# A minibinder against a Flavobacterium deacetylase

A tryptophan in a target loop stands out at this site, approached by both a helix and a loop of the binder. It belongs to a Flavobacterium peptidoglycan/xylan/chitin deacetylase of the PgdA/CDA1 family, and the surrounding surface offers more tryptophans along with lysines and arginines. All structures here are predicted, and every effect on binding is computed from them rather than measured.

The target, possibly one domain of the full protein: MMRWIKTPLWVKKCTPNLVWDIPQTERIVYLTFDDGPTPEITPWVLETLAAYHFKATFFLIGNNVAQFPNIAQSLIKEGHGIGNHTYHHRNSWNTSREAYLEDIKACTTCMETHLGRTPLLFRPPYGKLKLGQPRQLRGHHLTPIMWDILTYDWDINTTPEDCLKSITQHVQPGSIIVFHDSKKAFGNLKTVLPKALAYLKAQGYRGEILPKSDL

The starting binder, 73 residues with two helices joined by a long acidic loop: LSDSDRLGIEYFRAILEHAEASATGDTEGANISASFDDDDDPSDLDFEPLDDDDLAEFAALRRRFAAALRALQ

Co-folded model of the target and the binder:
């Protein structure tokens, strides 16, 4: 199976309304987690990040925030960033523009209700948007965040070693790195995340929240 | 070409083919597939007319993608 691990520069240049990385000279990485909050798993991610003094940004599913608001509140209390990941994890290509925007707004409302925060960042589930949707999202004060490195931690056919290689072979200052704090990914994540953090720290990186993810 | 380059090409071809079907209204035979996830089912694609701003972005993306393909050769 072909895998999109490192985002090519030409892809980034084709899509100026999407954020794939945050180019800079300082050794800063932006770890991101999609699909949370998830019982047991998200708390474990928080403990693991704290052990390495890393902060990260979590793109939250609205339905999961509504079910597990205390876990989502822990993200904020521990100084992590948040972003919108739709309420129902919708695929934009299978959803009308109106229904997709309504699902995004429902997620924002849920996050406002339970977290007291209006998210300014959005990541599309499956990495899919229709033409013109990045402009539409920016008009709603949502910055669409893609990635520099996709670890494939959700893929049962990807080993923890291969997930780790996605980072050790490709990381650079300003990389946005995608993990998933989900049940499907936890088999890989449990092994990969501590090793990735140890590697990044040894290479002189710090892990920071994405800009505007705490406003 | 790397795997990421090949998947990037597939991804932008799917976006452009989807946009063209939306612009022309010719959605029959538009069986566009690009997937990064096992859970993703592309069989129920949604097509909607493009407005003038979308048409301008369609033209811009087509130009950028064509230039990128030439540079990859």
């Amino acid at each position: 199976m072909m895998r999109w691990i490192k985002t090519p520069l030409w892809v980034k240049k084709c899509t100026p309304n999407l954020v794939w990385d945050i180019p800079q000279t300082e050794r800063i990485v932006y770890l991101t987690f999609d699909d949370g909050p998830t019982p047991e798993i998200t708390p474990w991610v928080l403990e693991t990040l704290a052990a390495y003094h890393f902060k990260a940004t979590f793109f939250l599913i609205g339905n999961n925030v509504a079910q597990f608001p205390n876990i989502a509140q822990s993200l904020i209390k521990e100084g992590h960033g948040i972003g919108n990941h739709t309420y129902h994890h919708r695929n934009s290509w299978n959803t009308s523009r109106e229904a997709y925007l309504e699902d995004i707004k429902a997620c924002t409302t849920c996050m406002e209700t339970h977290l007291g925060r209006t998210p300014l960042l959005f990541r599309p589930p499956y990495g899919k948007l229709k033409l013109g949707q990045p402009r539409q999202l920016r008009g709603h004060h949502l910055t669409p965040i893609m990635w520099d490195i996709l670890t494939y931690d959700w893929d049962i056919n990807t080993t923890p070693e291969d997930c780790l290689k996605s980072i050790t072979q490709h990381v650079q200052p300003g990389s946005i790195i995608v993990f998933h704090d989900s049940k499907k990914a936890f088999g890989n994540l449990k092994t990969v995340l501590p090793k990735a953090l140890a590697y990044l720290k040894a290479q002189g990186y710090r892990g920071e929240i994405l800009p505007k993810s705490d406003l | 070409l790397s795997d990421s380059d090949r998947l990037g090409i597939e991804y932008f071809r799917a976006i452009l083919e989807h946009a063209e079907a939306s612009a022309t209204g010719d959605t029959e035979g538009a069986n566009i597939s690009a997937s990064f996830d096992d859970d993703d089912d592309p069989s129920d694609l949604d097509f909607e007319p493009l407005d003038d701003d979308d048409l301008a972005e369609f033209a811009a993306l087509r130009r950028r993608f064509a230039a990128a393909l030439r540079a990859l050769q």

Each mutant is made from the best design so far and compared with it. Only improvements are carried forward.

## Y11A

With Y11A, in the binder's first helix, the modelled interaction gets weaker. Tyr11 lies against the target's Trp4 and Trp93 and hydrogen-bonds to the backbone of its Gly127, whereas alanine keeps no steady contact. A methyl group probably cannot fill the space the ring occupies, and new contacts with target arginines elsewhere do not make up the loss.

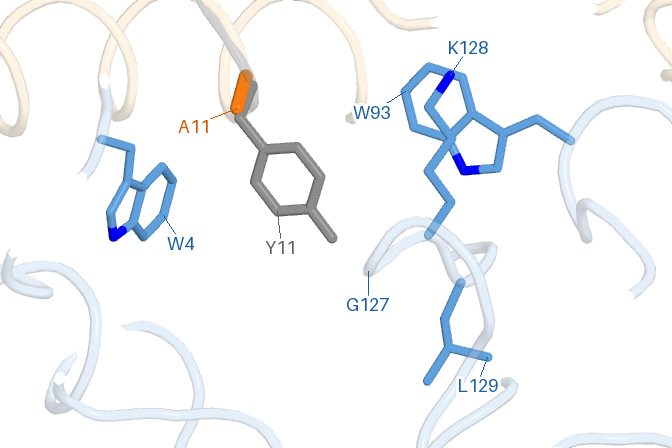
Y11A, with the old side chain in gray, the new one in orange, and target residues including Trp4, Trp93 and Gly127 in blue. In every panel, a dashed line is a polar contact in that particular model; the description keeps to bonds found in a majority of the models.

## F58L

F58L, in the second helix, leaves computed binding about where it was. Phenylalanine and leucine both rest against the target's Leu131, so this contact does not seem to need an aromatic ring.

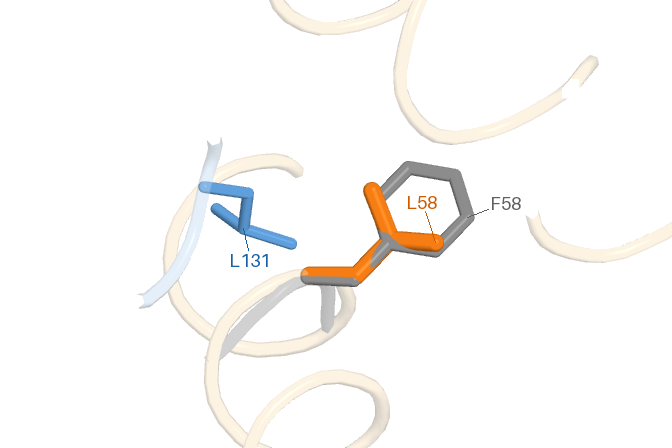
F58L beside the target's Leu131.

## Y11N+F36L

Computed binding goes down sharply with Y11N+F36L. Asparagine at binder position 11 only grazes the target's Trp4 and gives up the tyrosine's contacts with Trp93 and Gly127. In the binder's loop, leucine loses the hold that Phe36 has on that same Trp4. Stripping both aromatic neighbours from one indole is a plausible cause, though hydrogen bonds to the target's Ile5 and Asn94 also disappear.

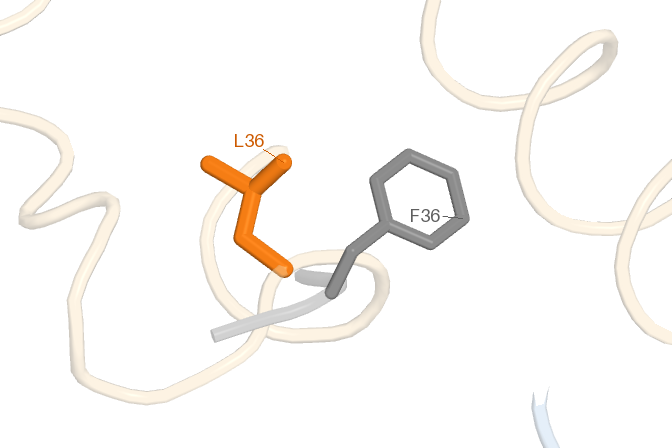
F36L, with the old binder laid onto the new pose and no target residue near enough to draw.

## D54E

The replacement D54E makes little difference to the modelled interaction. Asp54, in the binder's second helix, forms a salt bridge with the target's Arg135, and the longer glutamate pairs with its Arg97 instead. One charge pair apparently substitutes for the other.

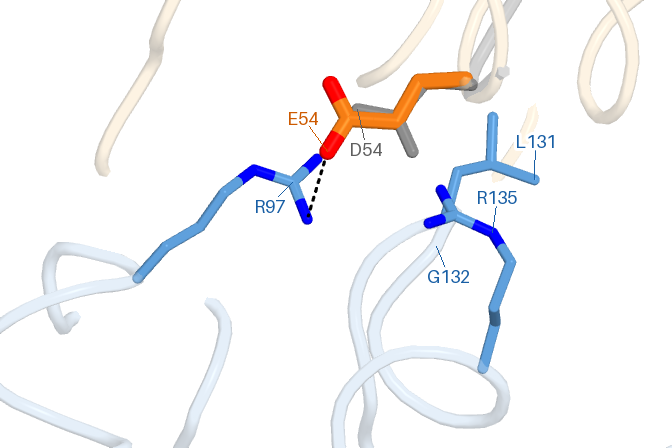
D54E with the target's Arg97, Leu131, Gly132 and Arg135.

## E10F+L72V

E10F+L72V makes the modelled interaction weaker. In the first helix, phenylalanine settles against the target's Met2, which the glutamate hardly reaches. Near the end of the second helix, valine still meets the target's Trp10, as leucine does. Being shorter and less suited to a helix, valine may cover that indole less well, but this pair alone cannot assign the loss.

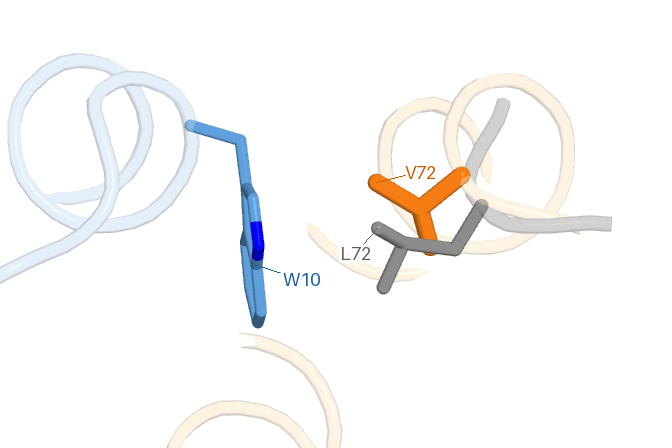
L72V next to the target's Trp10.

## D5K+F36L

With D5K+F36L, computed binding goes down a long way. Beforehand, the binder's Asp5 hydrogen-bonds to the target's Trp10, and its Phe36 touches the target's Trp4. The mutant cannot be placed reliably, so its contacts are unknown. Lysine cannot accept a hydrogen bond as aspartate does, and it brings positive charge to a basic site. F36L has now appeared in both large losses, which casts suspicion on it without isolating it.

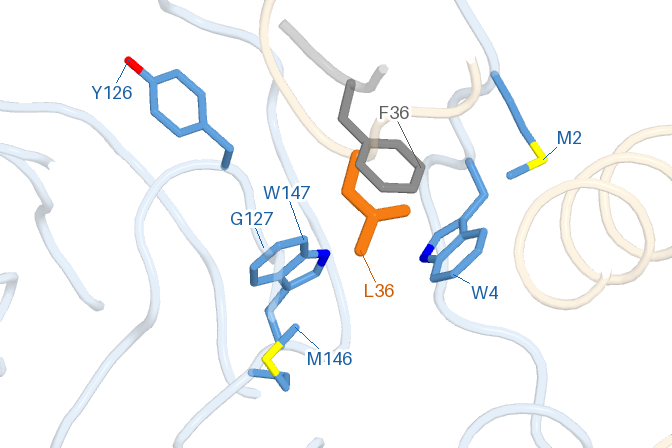
F36L with target residues including Trp4, Tyr126, Gly127 and Trp147.

## F12L+D46V

With F12L+D46V, the modelled interaction gets stronger, and this mutant becomes the best design so far. In the first helix, leucine keeps the phenylalanine's contacts with the target's Trp10 and Cys14 but lets go of Val11 and Thr15. In the loop, valine preserves the main-chain hydrogen bond with the target's Trp93 and still lies along Asn94, Thr95 and Ser96. The aspartate's salt bridge to the target's Lys130 gives way to a backbone hydrogen bond.

Elsewhere, the binder's Ala19 and Leu61 reach the target's Leu131 and Cys14 respectively, while binder Tyr11 leaves target Trp93. The smaller leucine may let the helices settle closer, and valine may favor an extended loop, but neither replacement can be credited separately.

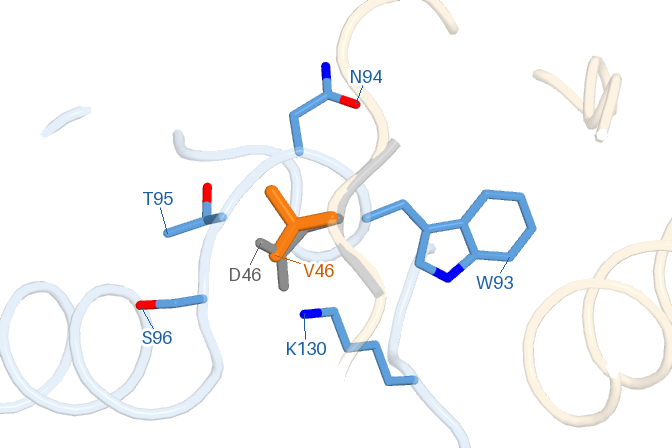
D46V alongside the target's Trp93, Asn94, Thr95, Ser96 and Lys130.

## D44N

Computed binding holds steady with D44N. Either side chain at this loop position only brushes the target's Trp93 and Asn94, so the charge here seems to contribute little.

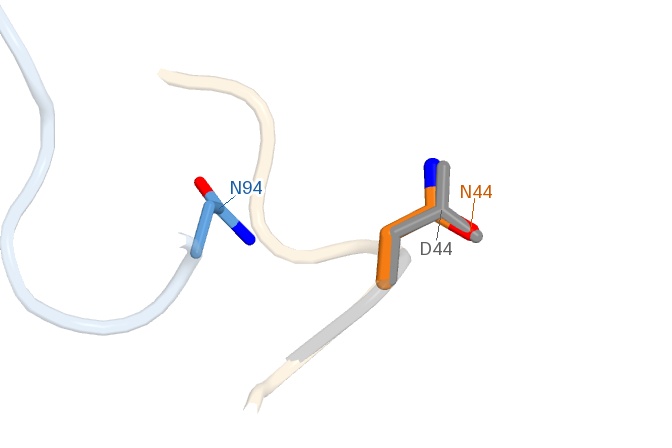
D44N near the target's Asn94.

## A19V+D39E

For A19V+D39E, computed binding goes down. Valine in the first helix keeps alanine's contact with the target's Leu131, which the binder's Ile15 now touches too. Glutamate in the loop retains the salt bridge to the target's Lys184 and also leans against that residue. These contacts do not explain the loss.

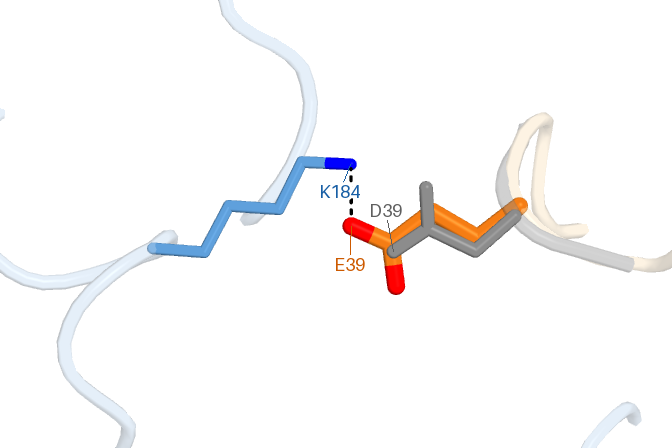
D39E with the target's Lys184.

## A68G

A68G leaves the modelled interaction essentially unchanged. Alanine in the second helix sits against the target's Trp10, which glycine scarcely reaches, and the binder's Asp51 loses its salt bridge to the target's Arg135. Both contacts appear dispensable, the methyl perhaps because other binder side chains still surround the indole.

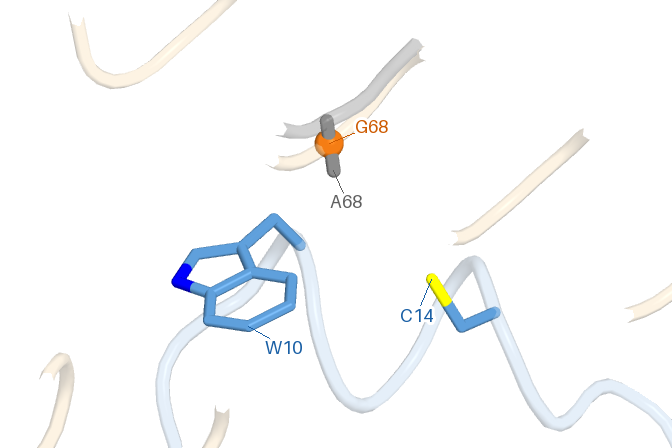
A68G beside the target's Trp10 and Cys14.

## I32V+F58L

Combining two replacements in I32V+F58L has no clear effect on computed binding. Valine in the loop touches the target's Trp93 as isoleucine does, and leucine again maintains the contact with its Leu131. Both positions seem to tolerate a smaller hydrophobic group.

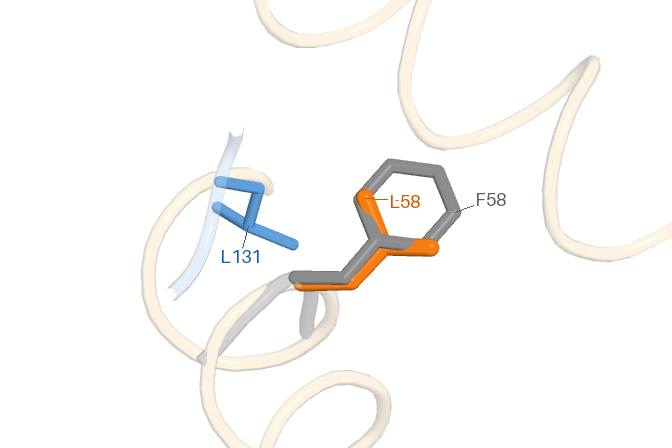
F58L, from the paired mutant, with the target's Leu131.

## F58S

The modelled interaction is about as strong with F58S as without it. Even a small, polar serine stays in contact with the target's Leu131. Since phenylalanine, leucine and serine fare alike, bulk at binder position 58 probably adds little to the interface.

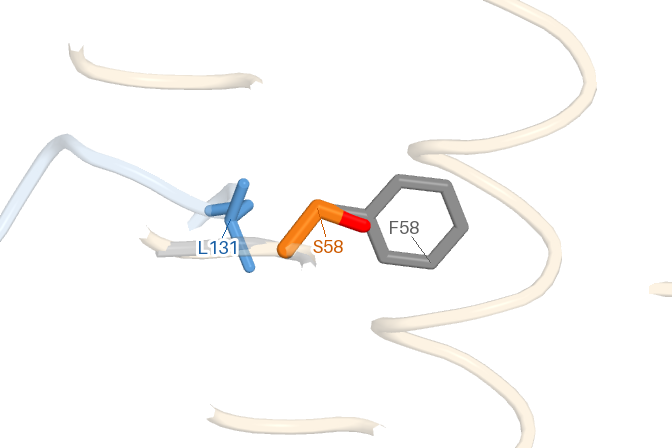
F58S next to the target's Leu131.

## E10F

On its own, E10F leaves computed binding roughly level. Glutamate only skims the target's Met2, and this time phenylalanine finds no lasting partner. That points toward L72V as the cause of the earlier loss with E10F+L72V, although the background now differs by F12L+D46V.

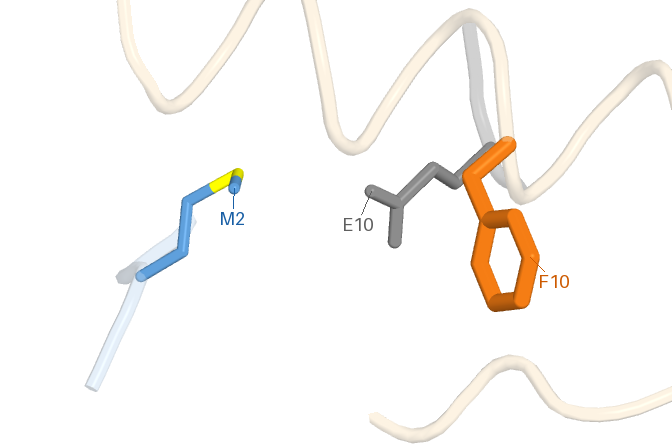
E10F with the target's Met2.

## D3N+L50M

D3N+L50M produces no appreciable change in the modelled interaction. At the start of the first helix, aspartate's contact with the target's Met2 loosens to asparagine's glancing approach to Met2 and Arg3. In the loop, methionine trades leucine's marginal contact with the target's Arg97 for an equally faint one with Leu131, while the binder's Asp54 gains a salt bridge to that arginine. Both replaced positions look peripheral.

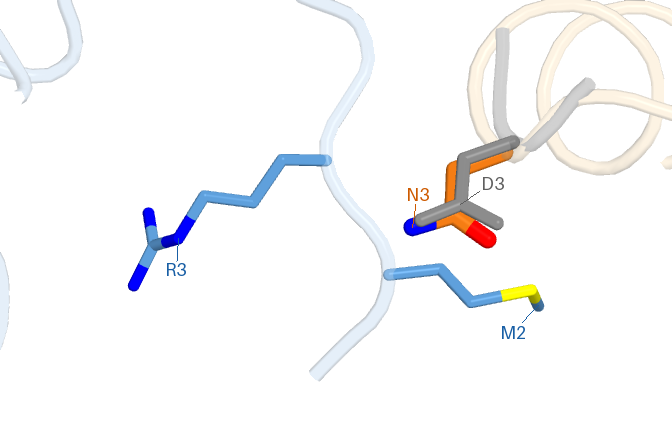
D3N near the target's Met2 and Arg3.

## D38E

After D38E, computed binding stays much the same. This loop residue keeps its salt bridge to the target's Lys184 but comes away from Trp154, and the binder's neighbouring Asp39 loses its own bridge to that lysine. The acidic stretch seems able to rearrange at little cost.

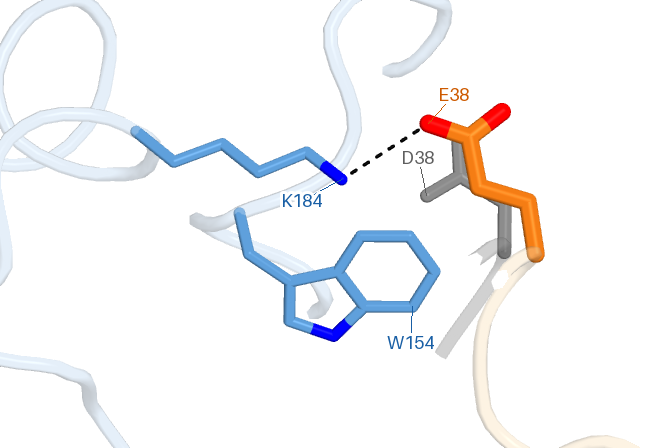
D38E with the target's Trp154 and Lys184.

## S4N

S4N makes the modelled interaction neither clearly stronger nor weaker. Like serine, asparagine early in the first helix hydrogen-bonds to the backbone of the target's Ile5 and Lys6, though it rests on Lys6 instead of Pro8. The binder's Tyr11 loses its hydrogen bond to the target's Gly127 and gains contact with Trp20, suggesting that this bond is replaceable while the ring remains.

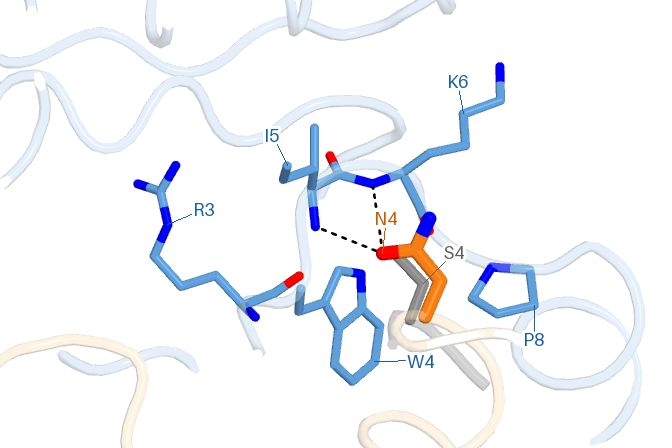
S4N among target residues including Ile5, Lys6 and Pro8.

## A34F

Computed binding goes up with A34F, and the replacement is kept. Alanine at this loop position offers only a backbone hydrogen bond to the target's Lys128. Phenylalanine retains it and adds a ring against the target's Trp4 and Trp93, probably burying indole surface that a methyl leaves open.

Other contacts adjust. The binder's Ile15 moves from target Trp93 to Leu131, binder Asp37 exchanges contact with target Tyr126 for a hydrogen bond to Trp154, and binder Asp38 releases target Lys184.

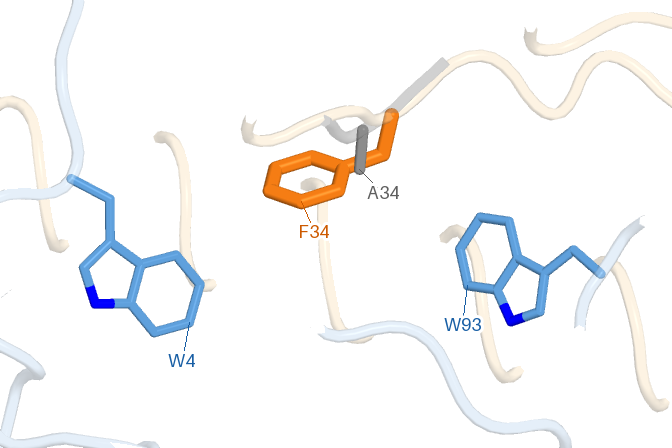
A34F with the target's Trp4 and Trp93.

## F12L+A34F+D46V

The best design overall carries F12L+A34F+D46V. Its modelled interaction is far stronger than that of the starting binder, and its interface is predicted with confidence.

Its sequence: LSDSDRLGIEYLRAILEHAEASATGDTEGANISFSFDDDDDPSDLVFEPLDDDDLAEFAALRRRFAAALRALQ

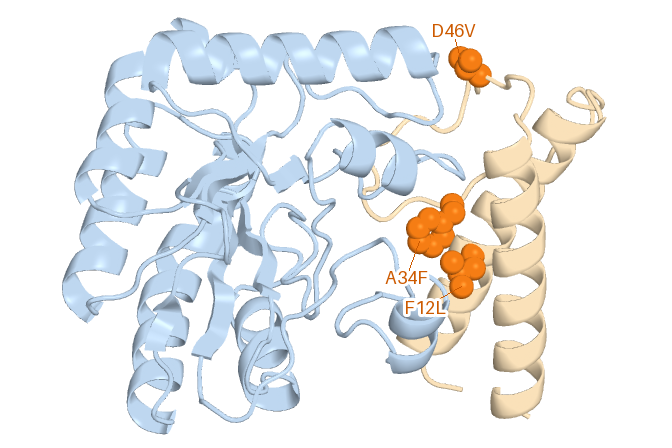
The whole final complex, with the target in pale blue, the binder in pale orange, and the side chains from F12L+A34F+D46V as orange spheres.

## What this target wants from a binder

Above all, the predictions favor aromatic side chains around the target's Trp4 and Trp93. The binder's Tyr11, Phe34 and Phe36 all meet the former, and Phe34 also reaches the latter. Single replacements support rings at positions 11 and 34, while the case for 36 rests on paired mutants.

Around the target's Trp10, the favored design supplies a hydrogen bond from Asp5 and hydrophobic cover from Ile9, Leu12, Phe65 and Leu72. Its loop pairs with the main chain of the target's Trp93 at position 46, where valine is favored in combination with Leu12. Binder position 4 suits a small polar side chain that can bond to the target's backbone. Acidic residues at binder positions 39, 40, 48, 54 and 57 complement the target's lysines and Arg135, although several salt bridges can shift with little predicted effect.

The predictions argue against shrinking the binder's aromatic cluster and, less directly, against lysine at position 5, valine at 72, or the pair A19V+D39E. The replacements tried at binder positions 3, 32, 38, 44, 50, 58 and 68 hardly move computed binding, so these appear to offer the most freedom.